A tryptophan, set in a loop among tyrosines and prolines, is the most distinctive residue of this site on a flavodoxin-like domain-containing protein from Enterocloster citroniae. The design aimed at it was a 64-residue minibinder with two helices joined by a long loop.

Target: MISAAVETGAKARNGKKILIACFSNTGNTLRVAKVIRRITGGTLCVIYPWQPYPSEYCKLKKQAEKEIRENHRPRLLPFETIPEGYDVIFIGTPCWRGRISPPAASFLERIQTDGKIVIPFCTHRGEERGCVEQDIAVLCPNAQVQAGFHVTNAGGDRIAEELESWIQGLQRQGMDKIK

Starting binder: MEDNLTPEQIRFRRIQLEAYERLRKVAQKALGPGEEPNVENLSPEDRKAYKEILAEYRKVLYSD

In silico complex, binder last:
Amino acid sequence: MISAAVETGAKARNGKKILIACFSNTGNTLRVAKVIRRITGGTLCVIYPWQPYPSEYCKLKKQAEKEIRENHRPRLLPFETIPEGYDVIFIGTPCWRGRISPPAASFLERIQTDGKIVIPFCTHRGEERGCVEQDIAVLCPNAQVQAGFHVTNAGGDRIAEELESWIQGLQRQGMDKIK
Amino acid sequence: MEDNLTPEQIRFRRIQLEAYERLRKVAQKALGPGEEPNVENLSPEDRKAYKEILAEYRKVLYSD
């Protein structure tokens, strides 16, 4: 009985299956995703572009800026799981030039989000929030896109408390609304 | 984007790039150049190998 509640990290309260998908280039976004997994019991799915970004900063910056400007959707390595089987999708991305990263955008384009709850979280270096939530809303026009979580780097010492409060707020406000 | 990585971020990138190499080898062998990557399109053996690599690198990246 107890093992059934722990058996699938995909299930949360109310029986909804939770996917936590993220792209993380330097680890910050993945650290936030791990805390969300601990809070929700969801299944973690790391997004890997087919070709990794360059390690050298100037090359990384030029490639990322070009891909964002061109709305490029990189090919992705196979997903660990089948996203169609989930009701709630947390989608994590670094905030690059105020935008969703190309690998995260590519992921959302390749999965079925119609009728699902999509919950953004993003990491940045202290810039303003930008348009990541709007980018996600455009990519997921038939999903219920929730207010996202934004944090500098990987957050501070209270990140787990902040994430828990945010998630509880979503459960009160957004889970009852379809579309 | 960061122009100064911490030692932890440098370590993360090194491990991540190793994971990329191993994962891509399985996917490239199993899928044609234009095929959409889907774990279910891998043979049972390739799917198991792919998931084992993912599990291994998750442990290394989160062992702390």
């Amino acid at each position: 009985m107890i093992s059934a509640a722990v058996e699938t990290g995909a299930k949360a309260r109310n029986g909804k299956k939770i996917l936590i998908a993220c792209f993380s280039n330097t680890g910050n976004t993945l650290r936030v995703a791990k805390v969300i997994r601990r809070i929700t019991g969801g299944t973690l799915c790391v997004i890997y572009p087919w070709q990794p970004y360059p390690s050298e900063y100037c090359k990384l910056k030029k490639q990322a800026e070009k891909e964002i400007r061109e709305n490029h959707r990189p090919r992705l390595l196979p997903f660990e799981t089948i996203p169609e089987g989930y009701d709630v999708i947390f989608i994590g991305t670094p905030c690059w030039r105020g935008r969703i990263s190309p690998p995260a955008a590519s992921f959302l384009e390749r999965i079925q989000t119609d009728g699902k709850i999509v919950i953004p979280f993003c990491t940045h270096r202290g810039e303003e929030r930008g348009c990541v939530e709007q980018d996600i809303a455009v990519l997921c026009p038939n999903a219920q896109v929730q207010a996202g979580f934004h944090v500098t780097n990987a957050g501070g010492d209270r990140i787990a408390e902040e994430l828990e409060s945010w998630i509880q707020g979503l459960q009160r406000q957004g889970m009852d609304k379809i579309k | 984007m960061e122009d100064n990585l911490t030692p932890e971020q440098i370590r993360f990138r090194r491990i991540q790039l190793e994971a990329y190499e191993r994962l891509r080898k399985v996917a490239q062998k199993a899928l044609g150049p234009g095929e959409e990557p889907n774990v279910e399109n891998l043979s049972p053996e390739d799917r198991k190998a792919y998931k084992e690599i993912l599990a291994e690198y998750r442990k290394v990246l989160y062992s702390d």

All structures and binding outcomes here were computed, and none was measured. Each round applied substitutions to the best binder so far, called the reference.

## Round 1: G34→K and V39→L

In the binder's long loop, G34 had no stable contact and V39 lay against target E80. With G34→K and V39→L, predicted binding matched the reference, which stayed. The lysine found no partner, while the leucine extended to target P78 and F79 without evident benefit.

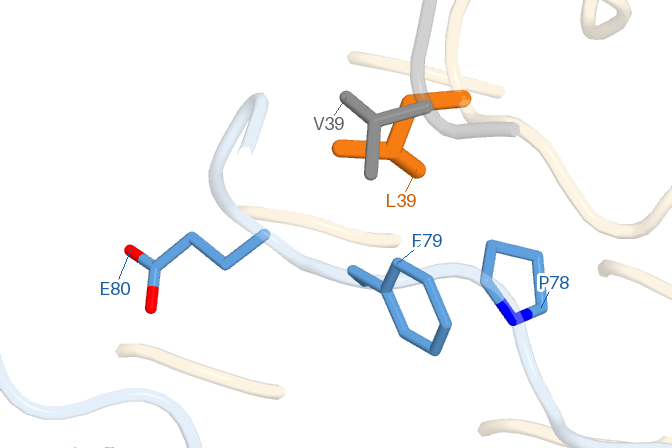
V39→L beside target P78, F79 and E80, with the old side chain gray, the new one orange and target residues blue. The close-ups each come from a single predicted structure, whose polar contacts are dashed; the text counts only contacts that most of the models share.

## Round 2: D3→E and E36→I

Binder D3, near the N-terminus, touched target Y57 and formed a salt bridge with R125; loop residue E36 paired with target R110. D3→E with E36→I was neutral for predicted affinity and was not kept. Both salt bridges disappeared, so either they mattered little or the loop's new contacts with target R75 and F79 compensated.

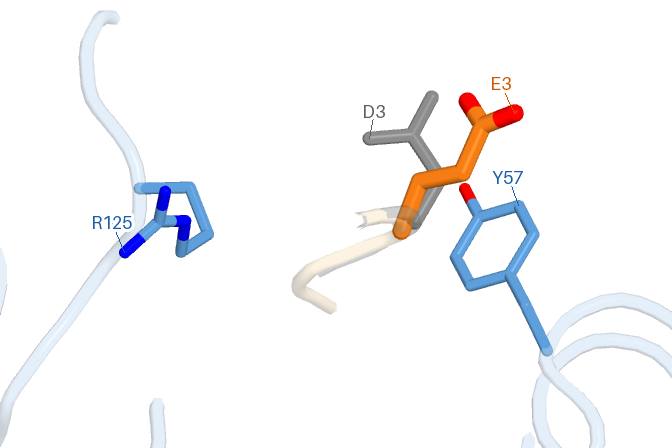
D3→E with target Y57 and R125.

## Round 3: E2→Q and L54→R

Binder E2 hydrogen-bonded to target N28 and touched R125, while L54, on helix 2, rested against target E80. Given E2→Q and L54→R, the model had the variant level with the reference, so neither stayed. The glutamine bonded to target R125, and the arginine reached the backbone of target V46 and P78. Burying polar groups costs hydration, which may have offset these bonds.

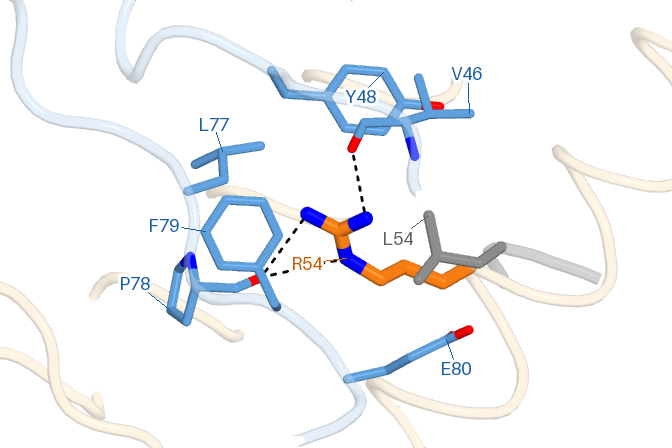
L54→R among target V46, Y48, P78, F79 and E80.

## Round 4: E8→D and E36→Q

Binder E8, on helix 1, only grazed target R31, and E36 had its salt bridge to target R110. E8→D plus E36→Q was predicted to bind just like the reference, which stood. The aspartate remained marginal and the glutamine still touched R110. Charge at binder position 36 again looked dispensable.

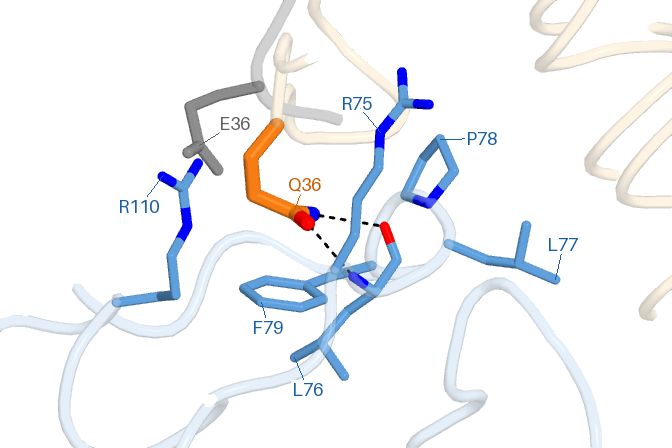
E36→Q near target R110 and the R75–F79 stretch.

## Round 5: R13→M and L54→M

Binder R13, on helix 1, hydrogen-bonded to target N25, S55 and the Y53 backbone; L54 touched target E80. Together, R13→M and L54→M reduced predicted affinity and were dropped. M13 rested on target T26 and S55 without those bonds, M54 added target Y48, and binder M1 lost several contacts. The cost could not be pinned on one substitution.

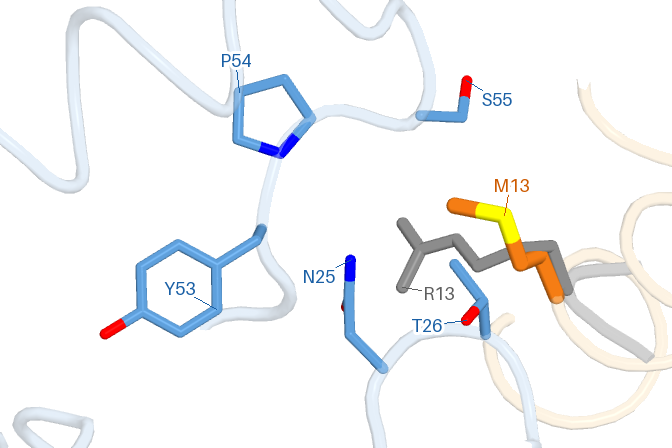
R13→M with target N25, T26, Y53 and S55.

## Round 6: P37→A

Binder P37, in the long loop, lay across target L76, L77 and P78. With P37→A, the reference was outperformed in the prediction, and this variant replaced it. The alanine hardly touched the target, but its neighbors gained: binder E36 bonded to the backbone of target L76, and binder N38 to that of T81. Removing the rigid ring probably let the loop settle along the target's main chain.

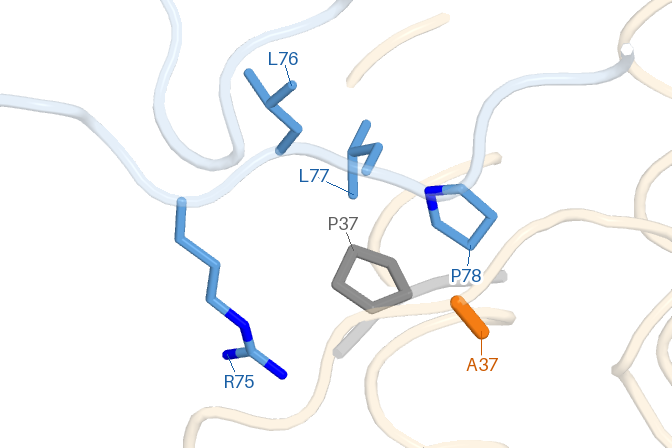
P37→A alongside target R75, L76, L77 and P78.

## Round 7: Y20→M and S63→A

Binder Y20, on helix 1, sat against target Y48, P49, P52 and L77. Near the C-terminus, S63 made a backbone hydrogen bond to target K34. Y20→M with S63→A gave tighter predicted binding and became the reference. The methionine kept all but L77, and the alanine kept the backbone bond. A flexible side chain may fit this nonpolar patch more easily, though the contacts showed no clear gain and neither change was tried alone.

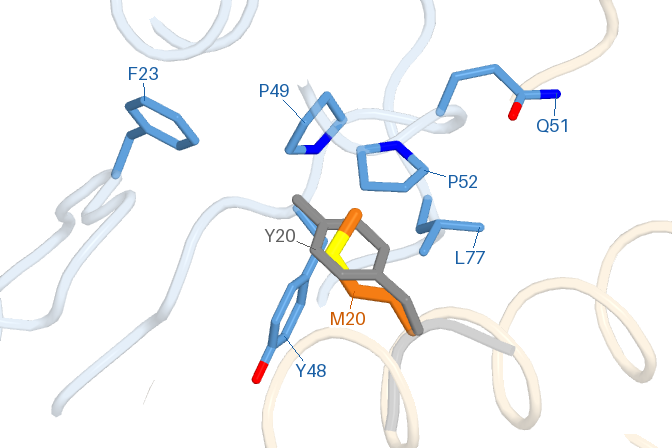
Y20→M against target Y48, P49, P52 and L77.

## Round 8: V39→L

Binder V39 now lay on target P78, F79 and E80, with a main-chain hydrogen bond to F79. This time V39→L lowered predicted affinity, and valine stayed. Leucine touched the same residues but lost that bond, while binder E36 and N38 lost their bonds to target L76 and F79. Extra bulk, tolerated in round 1, apparently disturbed the more closely seated loop.

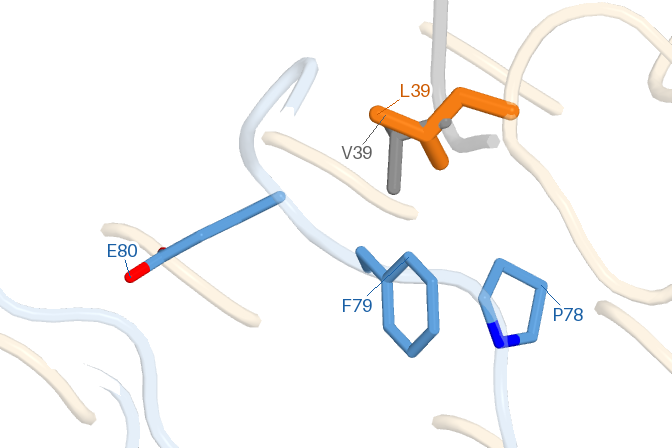
V39→L with target P78, F79 and E80.

## Round 9: F12→D and Q16→R

On helix 1, binder F12 covered target S24 through G27 and L30, and Q16 bonded to the target S24 backbone. Against F12→D with Q16→R, the reference remained the better predicted binder. The aspartate made no lasting contact, and the arginine bonded to the target N25 backbone instead. Losing the aromatic cover was a plausible cause, although the arginine may have contributed.

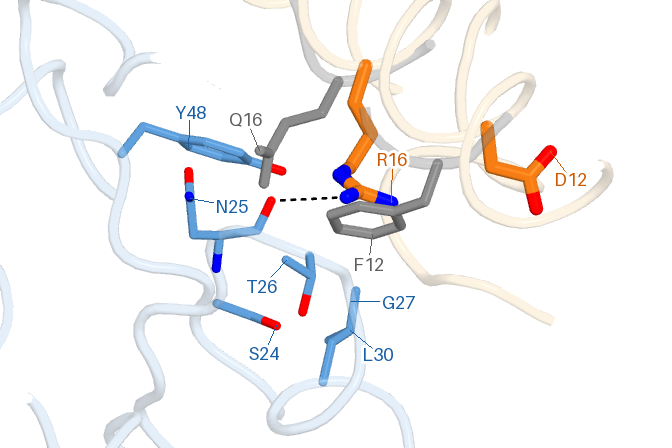
F12→D and Q16→R by target S24–G27, L30 and Y48.

## Round 10: K51→E and Y62→E

On helix 2, binder K51 brushed target E80. Binder Y62 touched target L30, L44 and V46, bonding to Y48 and, through its backbone, to R37. K51→E with Y62→E was predicted to bind more tightly, and both were carried forward. E51 had no stable contact; E62 retained target L44, V46 and R37. An acid may suit the basic surroundings of target K34 and R37, but the contacts did not settle which change helped.

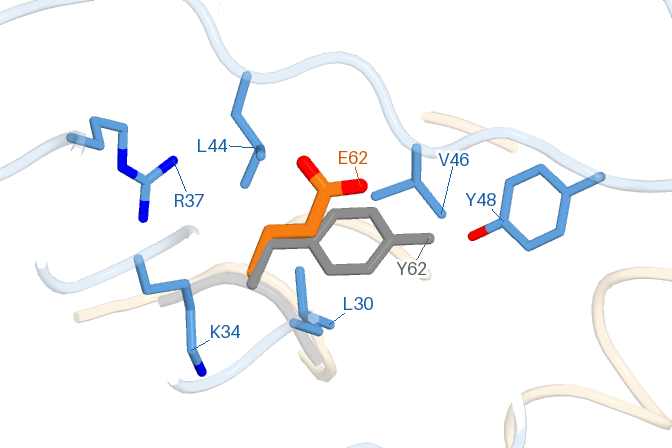
Y62→E among target L30, K34, R37, L44, V46 and Y48.

## Round 11: L23→V and G34→L

Binder L23, on helix 1, leaned on target Y48, and loop residue G34 skimmed target R75. L23→V with G34→L sharply reduced predicted affinity and was discarded. The shorter valine no longer reached Y48, while L34 gained a backbone bond to R75. Lost packing or a distorted loop could have been responsible, though position 34 had earlier tolerated lysine.

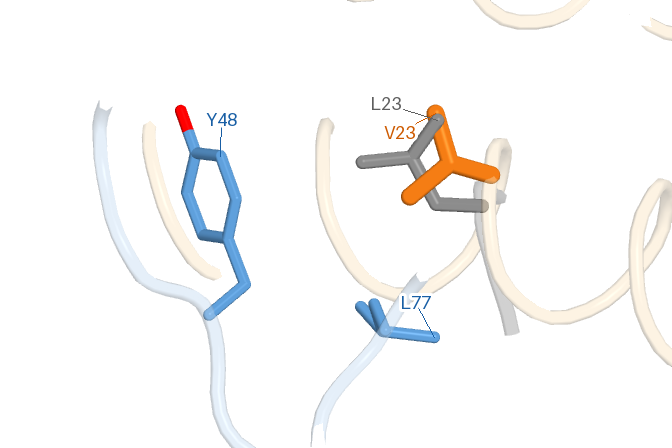
L23→V near target Y48 and L77.

## Round 12: E40→K

Loop residue E40 of the binder touched target E80 and hydrogen-bonded to both the side chain and backbone of T81. With E40→K, the reference stayed far ahead in predicted binding. The lysine made no stable contact, and binder E36 and N38 lost their bonds to target L76 and F79. A carboxylate accepts hydrogen bonds that lysine cannot, so E40 probably anchored this end of the loop.

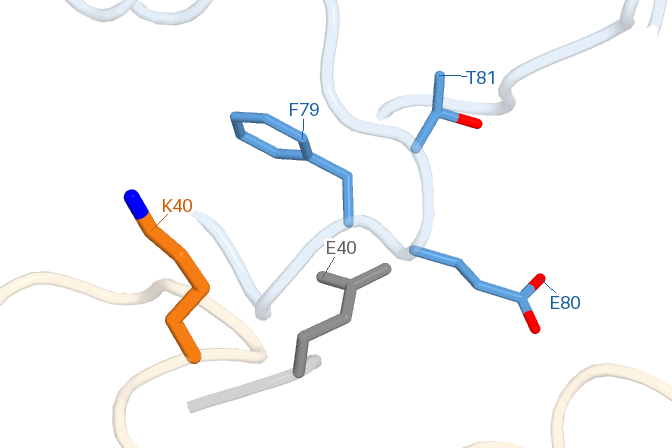
E40→K beside target F79, E80 and T81.

## Round 13: R24→F and A27→P

Binder R24 lay on target W50 and L77 and bonded to the W50 backbone; A27, also on helix 1, met target W50 and P78. R24→F with A27→P bound more loosely in the model and was not kept. Both new residues touched the same partners, but the hydrogen bond vanished and binder L31 left W50. The missing bond, proline's strain on the helix, or both might explain it.

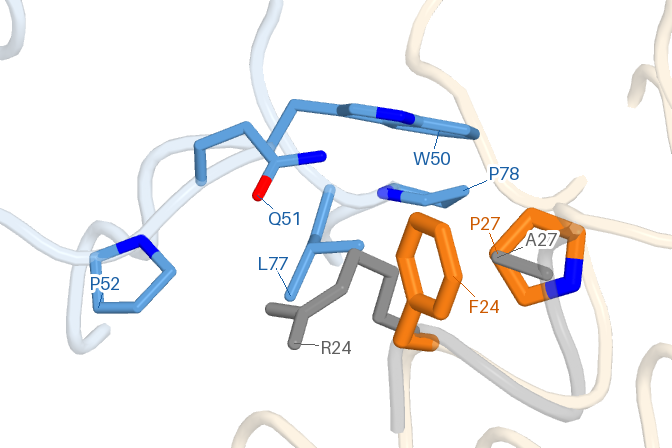
R24→F and A27→P around target W50, L77 and P78.

## Round 14: R13→V

Binder R13 still bonded to target N25, S55 and the Y53 backbone. R13→V was neutral for predicted affinity, leaving the reference unchanged. Valine, like methionine before it, simply rested on target T26 and S55. The arginine's bonds thus seemed to add little, and their loss alone was unlikely to explain round 5.

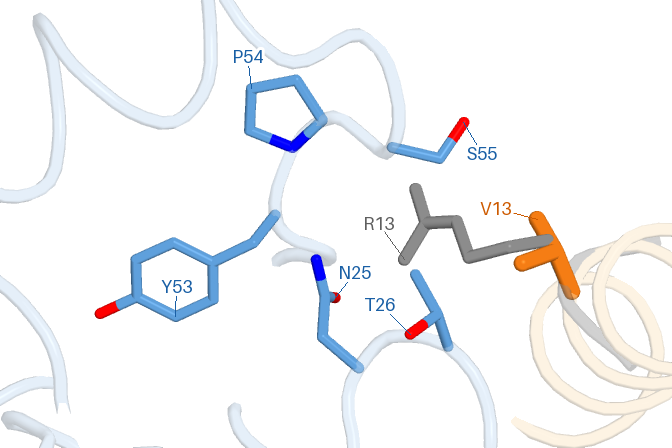
R13→V with target N25, T26, Y53 and S55.

## Round 15: G34→P

Binder G34 made only glancing contact with target R75. With G34→P, the reference remained much the stronger predicted binder. Proline touched R75 just as lightly, but binder E35 and E36 lost their hold on it, and binder L31 left target W50. Since lysine had been tolerated here, the likely problem was the backbone shape proline imposed.

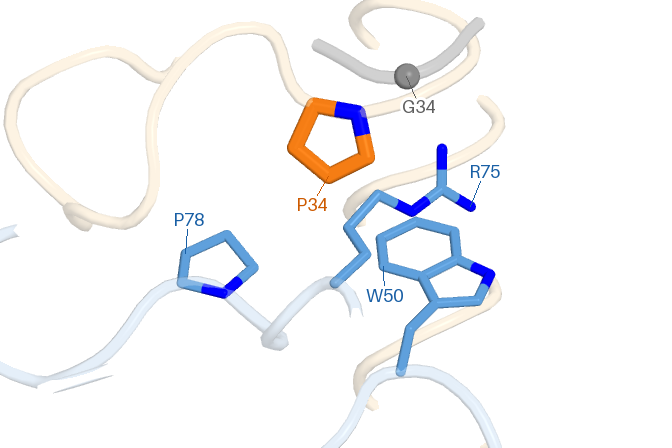
G34→P near target W50, R75 and P78, with the old binder laid onto the new pose.

## Round 16: Q9→D and E35→Y

Binder Q9, on helix 1, touched target T26 and bonded to N28; loop residue E35 made a backbone bond to target R75. Q9→D with E35→Y was predicted to bind far more loosely and was dropped. The aspartate gained salt bridges to target R31 and R125, but the tyrosine scarcely met R75, and binder E36 lost target R75 and L76. Loop disruption may have outweighed the new charge pairs, though neither substitution was isolated.

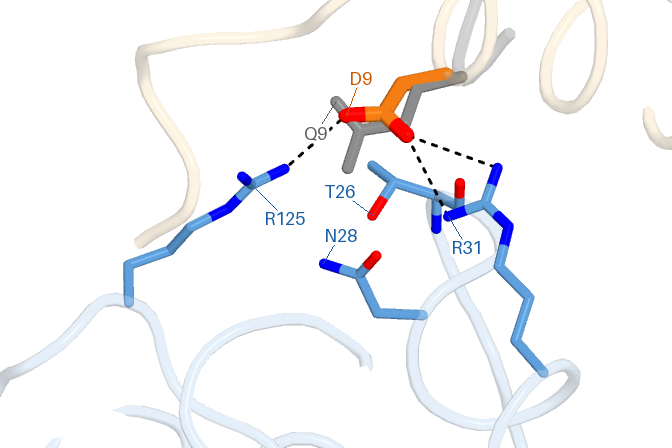
Q9→D among target T26, N28, R31 and R125.

## Round 17: E2→R

Binder E2 by now only brushed target Y57. E2→R left predicted affinity about the same and was not adopted. The arginine merely grazed target R125, consistent with a peripheral position that accepts either charge.

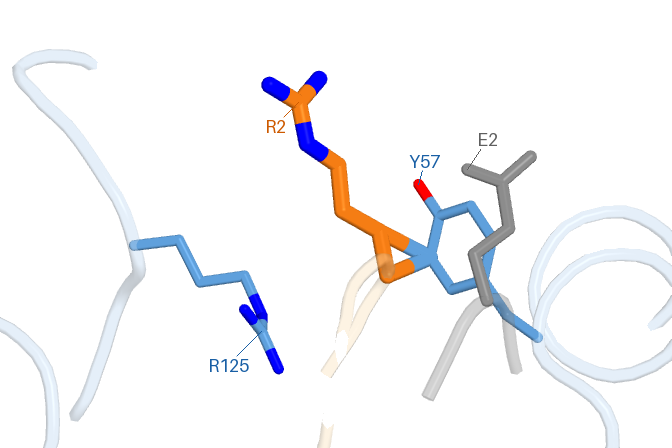
E2→R near target Y57 and R125, with the old binder laid onto the new pose.

## Round 18: Q16→R and N38→A

Binder Q16 bonded to the target S24 backbone and touched Y48; loop residue N38 bonded to the target F79 backbone and touched T81. With Q16→R and N38→A, the reference remained the better predicted binder. Arginine preserved the glutamine's contacts, whereas alanine lost the F79 bond and shifted to target I82. That suggests a weakened loop, but binder F12 and R13 also lost contacts, so the arginine may share the cost.

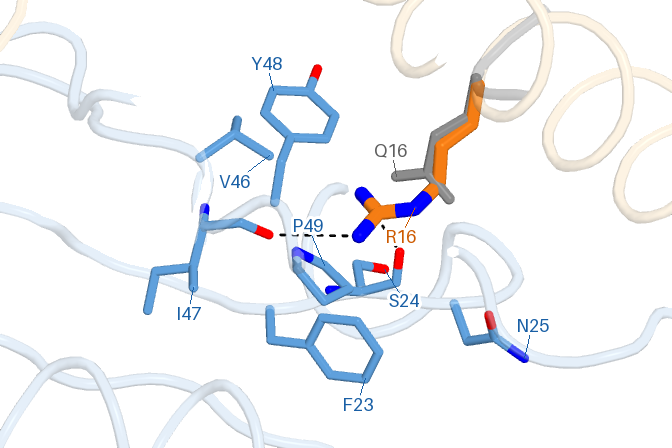
Q16→R beside target S24, N25 and Y48.

## The resulting binder

The best design was the round 10 reference, carrying Y20→M, P37→A, K51→E, Y62→E and S63→A. It was predicted to bind far better than the start, with a confidently modelled interface.

Final binder: MEDNLTPEQIRFRRIQLEAMERLRKVAQKALGPGEEANVENLSPEDRKAYEEILAEYRKVLEAD

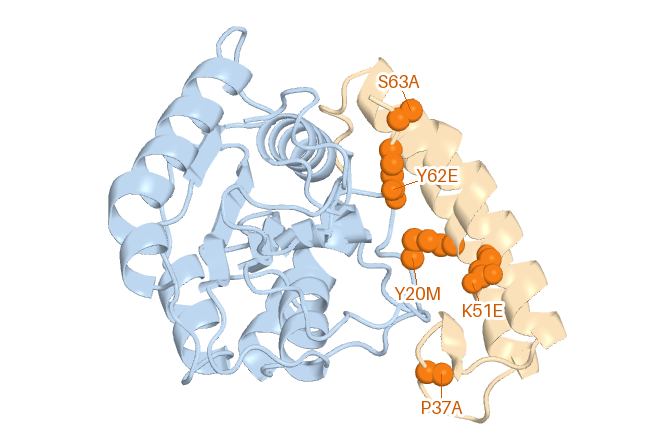
The final complex, with the target pale blue, the binder pale orange and side chains that differ from the start as orange spheres.

The predictions favored a binder loop lying closely along target R75–T81. The best-supported choices, each tested alone, were alanine over proline at binder position 37, compact valine over leucine at 39, hydrogen-bond-accepting glutamate over lysine at 40, and glycine over proline at 34. Binder E35 and N38 supplied further hydrogen bonds.

On helix 1, where the evidence came from paired substitutions, the predictions favored aromatic F12 over the target's S24–L30 surface, nonpolar M20 and L23 against target Y48, and R24 and small A27 at target W50, with glutamine retained at 9 and 16. At the C-terminal end, the favored binder placed E62 near target R37, although its individual contribution was unresolved.

Binder positions 2, 13 and 36 looked more forgiving, and extra salt bridges did not guarantee a predicted gain. Above all, the predictions favored avoiding proline, added bulk or charge reversal wherever these pulled the binder's loop away from the target's backbone.